Side-chain swaps in a minibinder against a DUF433 protein

The target is a bacterial DUF433 domain-containing protein.

Target sequence: MKTKKNSSVISVDPEVLGGTPVFRGTRVPVERLFEYLEGSYSLKEFLDDFPSVKKEQAIKALKNAGKLLVA

Starting binder: SLSRKERRKILFRMQMRMIREAWRALSPATIEAVLGNPNPPEEDRRAPAEAAAGQSHMMSRAEVRAGVEVLNDELEEEQ

In silico complex, binder last:
């Protein structure tokens, strides 16, 4: 029987990029999104460049990161 | 003379940079737990909070709150 945690938009798997946090179901590092946004690219431009990432995954990661800054 | 729009853009970028710098102190498992869960358990929140506090020289507390408001406004437009 498999026990699954909450449905996360992020996964860490040693077999995927050496355990780098990626958007679940992809090989796209989550850090790449923040690199894009810091570098003046829009969320739309990121999603266009990495079409395997769903818009809702990216939005969730950003909202969750923002919550931690104010905690 | 910076416009309101330019100040918001600067705050947003500083916030993205602050997050990336804080990640250097966090394990991948912690990053997964806190970015993947809207309400992470307290034990998973401590290291990110300490890492963010370690970046306080980049943004004042008021600037951090303003940047989060900008982020939330931008994300509401995208939905």
């Amino acid at each position: 029987m498999k026990t699954k945690k909450n449905s996360s938009v992020i996964s860490v798997d040693p077999e995927v990029l050496g355990g780098t946090p990626v958007f679940r179901g992809t090989r796209v590092p989550v850090e790449r999104l923040f690199e894009y946004l810091e570098g003046s690219y829009s969320l739309k431009e990121f999603l266009d460049d990495f079409p395997s990432v769903k818009k809702e995954q990216a939005i969730k990661a950003l909202k969750n990161a923002g919550k931690l800054l104010v905690a | 003379s910076l416009s309101r729009k330019e100040r918001r853009k600067i705050l947003f970028r500083m916030q993205m940079r602050m997050i990336r710098e804080a990640w250097r102190a966090l394990s991948p498992a912690t990053i997964e737990a806190v970015l993947g869960n809207p309400n992470p358990p307290e034990e998973d929140r401590r290291a990110p909070a300490e890492a963010a506090a370690g970046q306080s020289h980049m943004m004042s507390r008021a600037e951090v709150r303003a940047g989060v408001e900008v982020l939330n406004d931008e994300l509401e437009e995208e939905q």

Nothing here is measured at the bench; structures and binding outcomes alike are computed.

1. Problem: What is the expected binding outcome of the swap R13N in the binder's first helix? Solution: Probably diminished binding. R13 lies against target E38 and S40 and hydrogen-bonds to S40, whereas the variant cannot be placed reliably on the target. Asparagine presumably lacks the reach, and it offers no positive charge to the acidic E38. The start remains the running best.

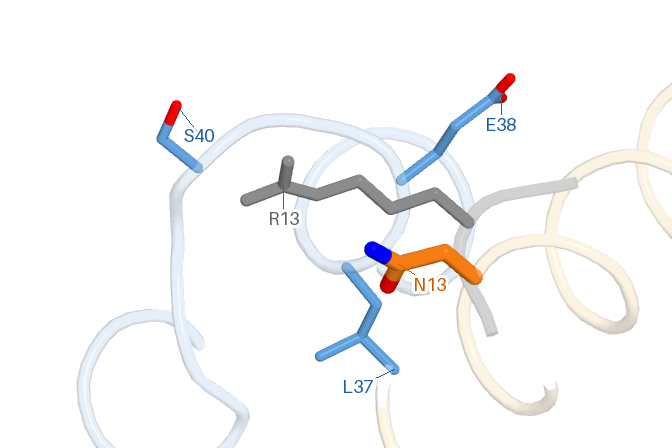
R13N beside target L37, E38 and S40, with the old side chain gray, the new one orange and target residues blue. These views use one predicted model apiece and draw its polar contacts as dashes; the text follows the consensus of the predictions, so the two can differ.

2. Problem: Does P28R, in the binder's second helix, leave the target bound more firmly than the running best does? Solution: No, less firmly, by prediction. P28 rests on target loop residues V12 and P21, and with arginine no dependable complex emerges. A long, charged side chain seems a poor match for this small nonpolar patch, so proline stays.

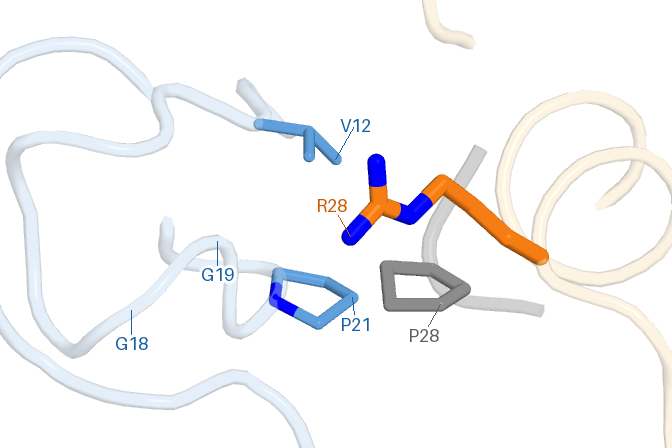
P28R with target V12, G18, G19 and P21.

3. Problem: Is the interaction with the target likely to be reinforced by R13K? Solution: No, likely undermined. Lysine keeps the positive charge, yet the variant's position on the target is uncertain. Taken with R13N, this suggests that the contact with target E38 and S40 depends on arginine's length and flat, hydrogen-bonding tip. R13 is retained.

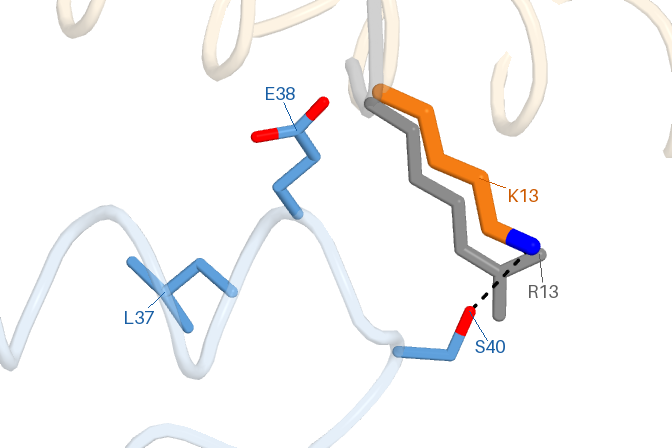
R13K with target L37, E38 and S40.

4. Problem: What should we expect of W23L in the first helix? Solution: Probably improved binding. Tryptophan touches target V30, E31 and F34. Leucine keeps only F34, while binder L35 now reaches V30. The smaller hydrophobic side chain may let its neighbours settle more closely around this target helix. W23L enters the running best.

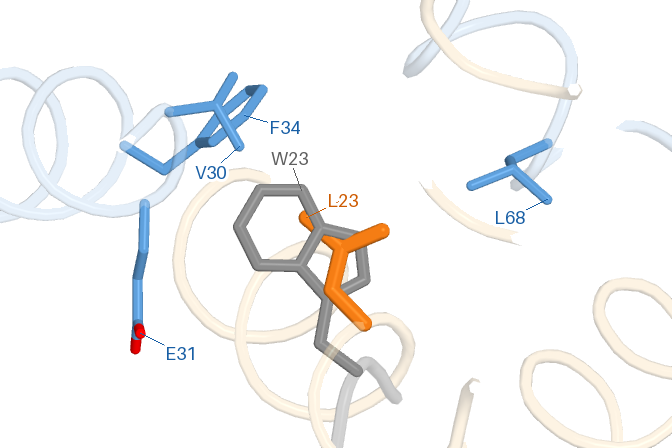
W23L with target V30, E31, F34 and L68.

5. Problem: Would you say P28M holds the target more firmly than the running best does? Solution: No, far less firmly, as modelled. Proline's fit against target V12 and P21 again gives way to an unreliable placement. Methionine is nonpolar, so charge alone cannot explain both swaps here; the compact, rigid ring is probably what matters. The swap is dropped.

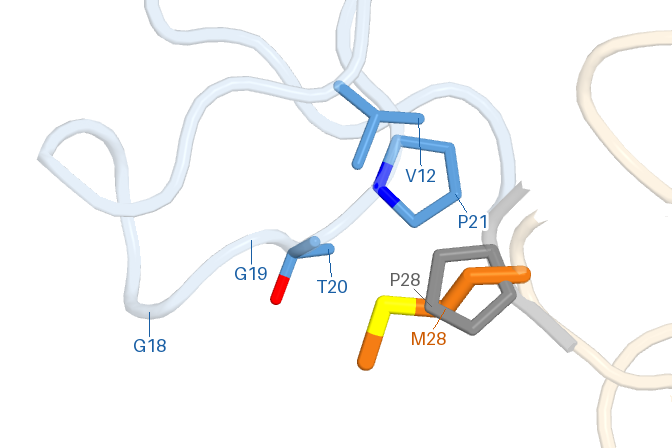
P28M with target V12, G18, G19, T20 and P21.

6. Problem: Is A52G, in the third helix, likely to strengthen the interaction? Solution: No, likely to weaken it. Alanine only grazes target L68, and glycine has no lasting contact. Elsewhere, binder P48 leaves target L68, binder V68 leaves target V70, and binder R17 loses a salt bridge to target E38. Flexible glycine may loosen the helix and disturb packing beyond it. A52 stays.

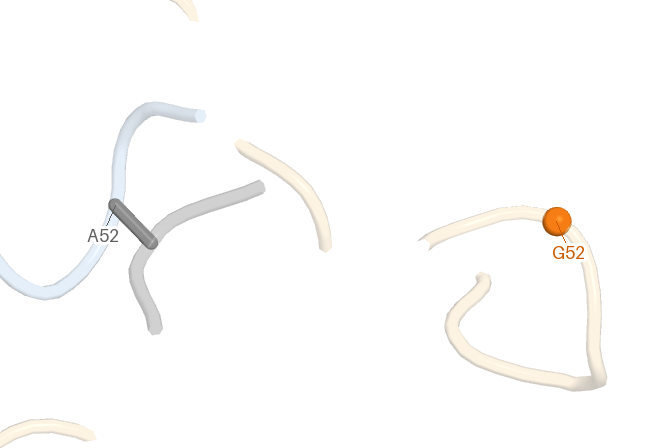
A52G, with the old binder laid onto the new pose and no target residue near enough to draw.

7. Problem: What is the expected effect of L23Q on binding? Solution: Probably greatly diminished binding. Leucine sits against the ring of target F34, while the glutamine variant finds no trustworthy binding arrangement. Both tryptophan and leucine cover F34 with nonpolar surface, which a polar amide presumably cannot match. The running best keeps L23.

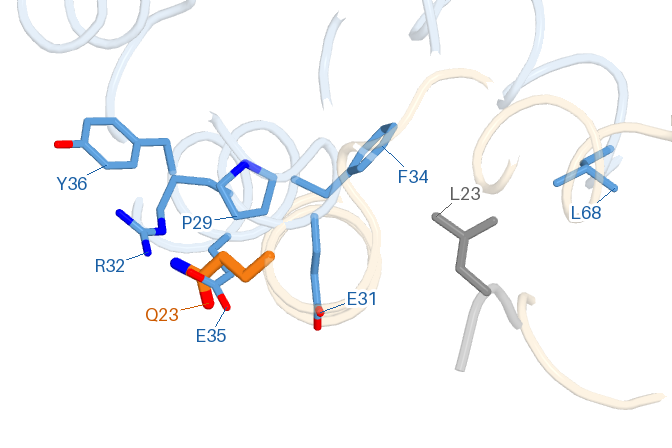
L23Q laid onto the earlier design's pose, with target residues including E31, F34, E35 and L68.

8. Problem: Does P38N, in a binder loop, give a firmer hold than the running best has? Solution: No, the predicted hold is about as firm. Proline brushes target N64 and K67, and asparagine brushes these and K60. Binder G36 and N37 gain backbone hydrogen bonds to target V9 and N64 respectively, but binder R17 loses its salt bridge to target E38. Gains and losses may cancel, and the swap is not kept.

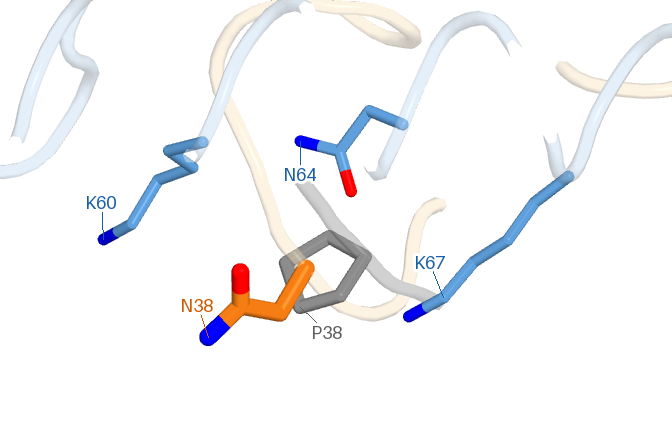
P38N with target K60, N64 and K67.

9. Problem: Is the interaction likely to be reinforced by M18F in the first helix? Solution: Yes, likely reinforced. Both side chains lie against target L69, so no new partner explains the gain. A broad, stiff aromatic ring may simply cover that leucine better than flexible methionine does. M18F is carried forward with W23L.

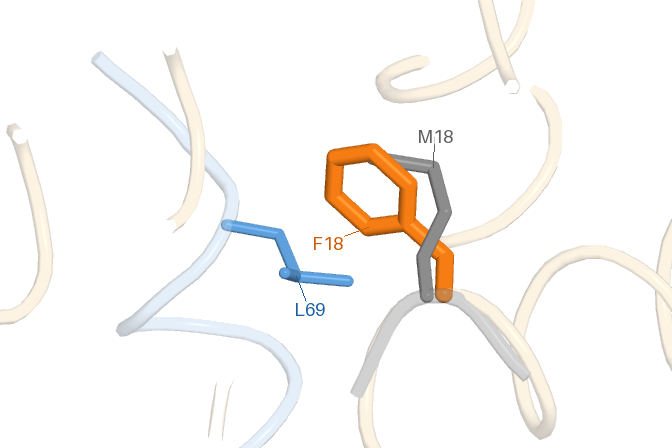
M18F with target L69.

10. Problem: What binding outcome do we expect from V68T in the fourth helix? Solution: Probably much weaker binding. Valine nestles against target G66 and V70, whereas threonine only skims target L69. Among other shifts, binder R20 loses its salt bridge to target E31 and its contact with target F34. Threonine is nearly valine's size, so its hydroxyl is the likely liability in this nonpolar spot. Valine remains.

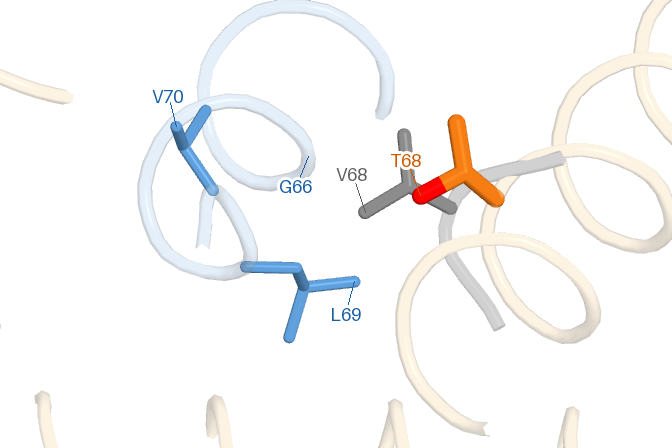
V68T with target G66, L69 and V70.

11. Problem: I am curious what you make of V68I: is the target bound more firmly than by the running best? Solution: No, far less firmly, in the prediction. Isoleucine loses target V70 and hardly meets G66. Binder R61 also loses a hydrogen bond to the backbone of target L69, and binder R20 shifts as before. The helices probably approach too closely at target G66 to admit an extra carbon. Valine is kept again.

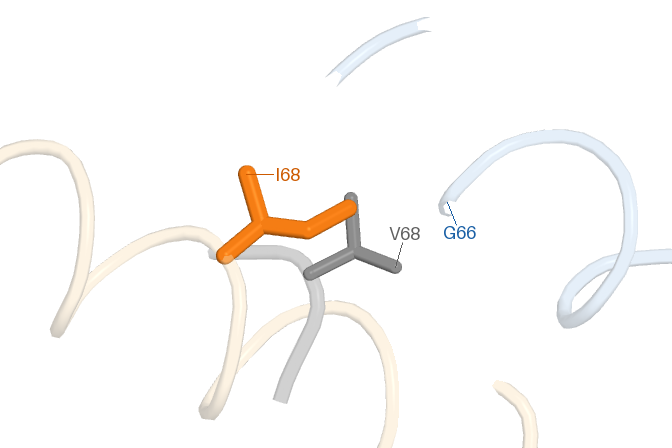
V68I with target G66, the old binder laid onto the new pose.

12. Problem: Is Q15L, in the first helix, likely to reinforce the interaction? Solution: Yes, it likely does. Glutamine makes only glancing contact with target L69, while leucine presses against it. Binder V68 also reaches L69, and binder R45 and R13 gain packing with target L68 and S40 respectively, although binder R61 loses its bond to the L69 backbone. Better nonpolar cover for L69 plausibly outweighs that loss. Q15L joins the running best.

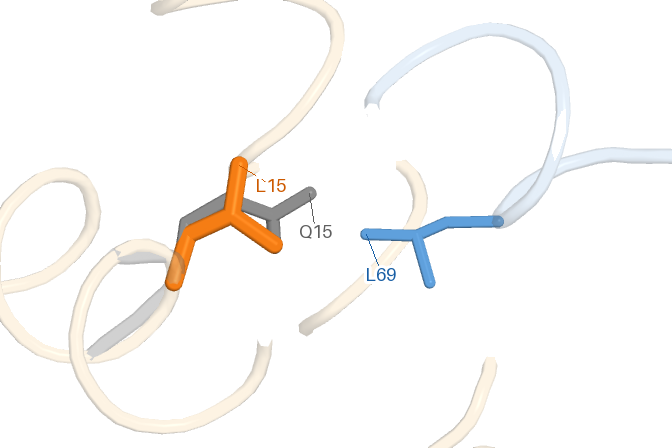
Q15L with target L69.

13. Problem: What is the expected binding outcome of P48A in the third helix? Solution: Probably improved binding. Both residues touch target L68, while binder M16 and I19 lose contact with target L62 and A65 respectively, so the contacts do not explain the result. Alanine may steady the helix, which it generally suits better than proline does. P48A is carried forward.

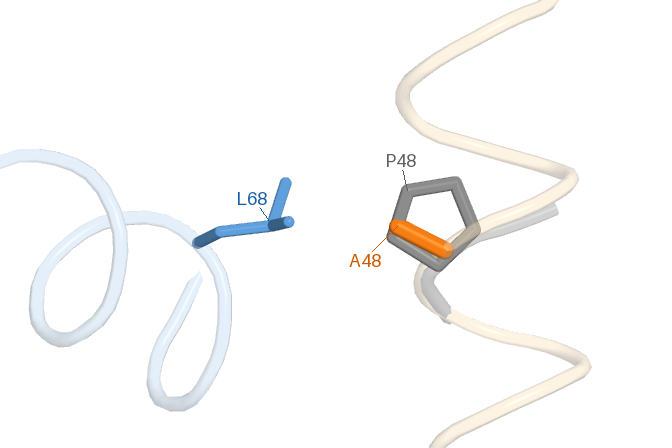
P48A with target L68.

14. Problem: Does E32K, in the second helix, leave the target more firmly bound than the running best does? Solution: No, about as firmly, as computed. Glutamate lies along target I10, S11 and V12 and forms a salt bridge with target R24. Lysine keeps only I10 and V12, and binder G36 loses its backbone hydrogen bond with target V9. Those polar links apparently add little net benefit. E32 stays.

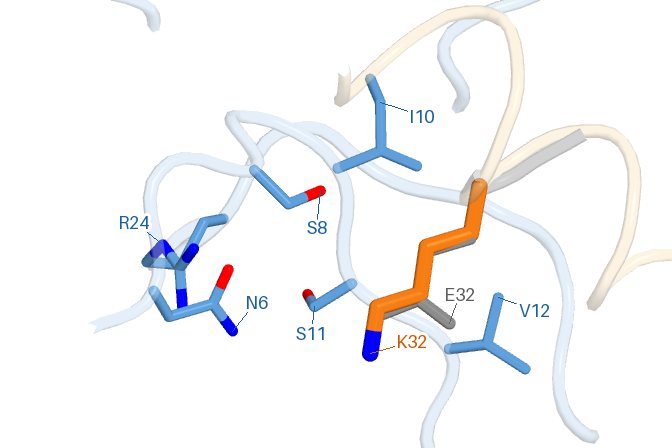
E32K with target residues including I10, S11, V12 and R24.

15. Problem: Is the interaction likely to be strengthened by R20E in the first helix? Solution: No, likely left much as it is. Arginine forms salt bridges with target E31 and E38 and touches F34 and E35. Glutamate instead puts negative charge near E35 and E38, and binder R24 loses its bridge to target E31. The contacts suggest a penalty and so do not explain the outcome; perhaps water screens these charges. The running best is unchanged.

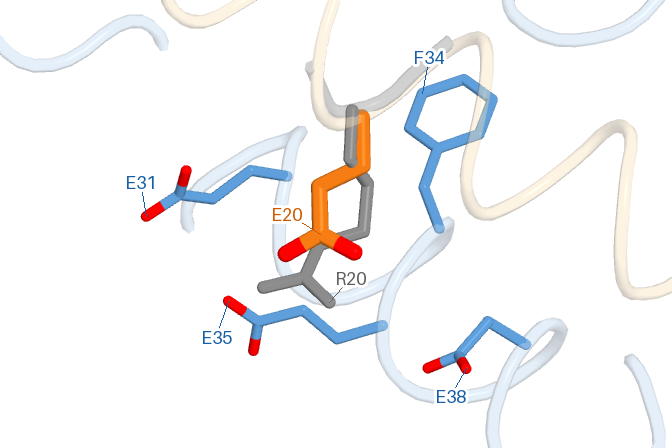
R20E with target E31, F34, E35 and E38.

16. Problem: What should we expect from A62E in the fourth helix? Solution: Probably unchanged binding. Neither alanine nor glutamate keeps any contact with the target, so the added charge presumably faces solvent. The swap is not adopted.

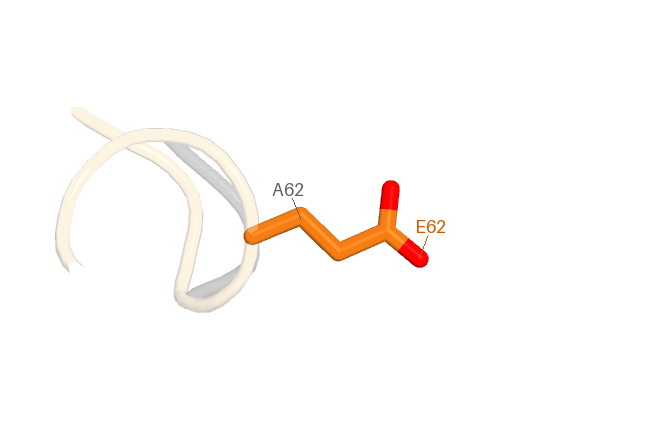
A62E, with no target residue near enough to draw.

The best variant overall is Q15L/M18F/W23L/P48A. It is predicted to bind far better than the start, with a confidently modelled interface.

Final binder: SLSRKERRKILFRMLMRFIREALRALSPATIEAVLGNPNPPEEDRRAAAEAAAGQSHMMSRAEVRAGVEVLNDELEEEQ

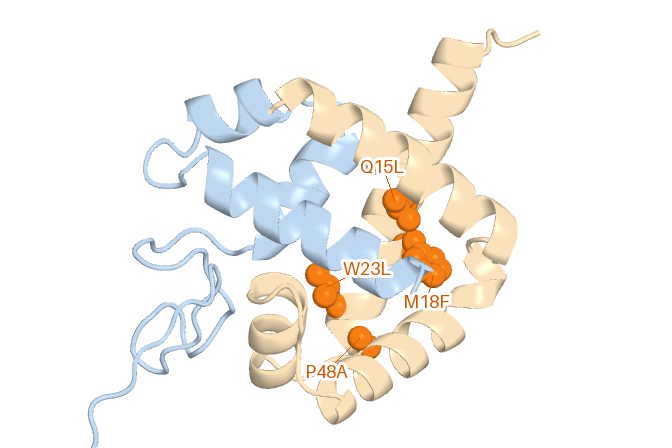
The whole final complex, target pale blue and binder pale orange, with side chains that differ from the start as orange spheres.

What, then, does this target want? The predictions favor well-fitted nonpolar side chains over its helices. Binder M16, I19, L23 and L35 gather around target F34, with leucine the best residue tried at 23. Binder F18, I19, V64 and V68 cover target L69, and leucine is preferred to glutamine at binder position 15, although its own contact is not evident in the final complex. Binder V34, R45 and A48 meet target L68, while binder L71 and L75 extend the interface to target L62.

The predictions also favor keeping three binder residues: R13 beside target E38 and S40, P28 on target V12 and P21, and V68 against target G66 and V70. Charge reversal at binder position 20 or 32 is tolerated, despite the salt bridges there. What they advise against in the binder is a shorter side chain at 13, a polar amide at 23, a long flexible residue at 28, glycine at 52, and added polarity or bulk at 68.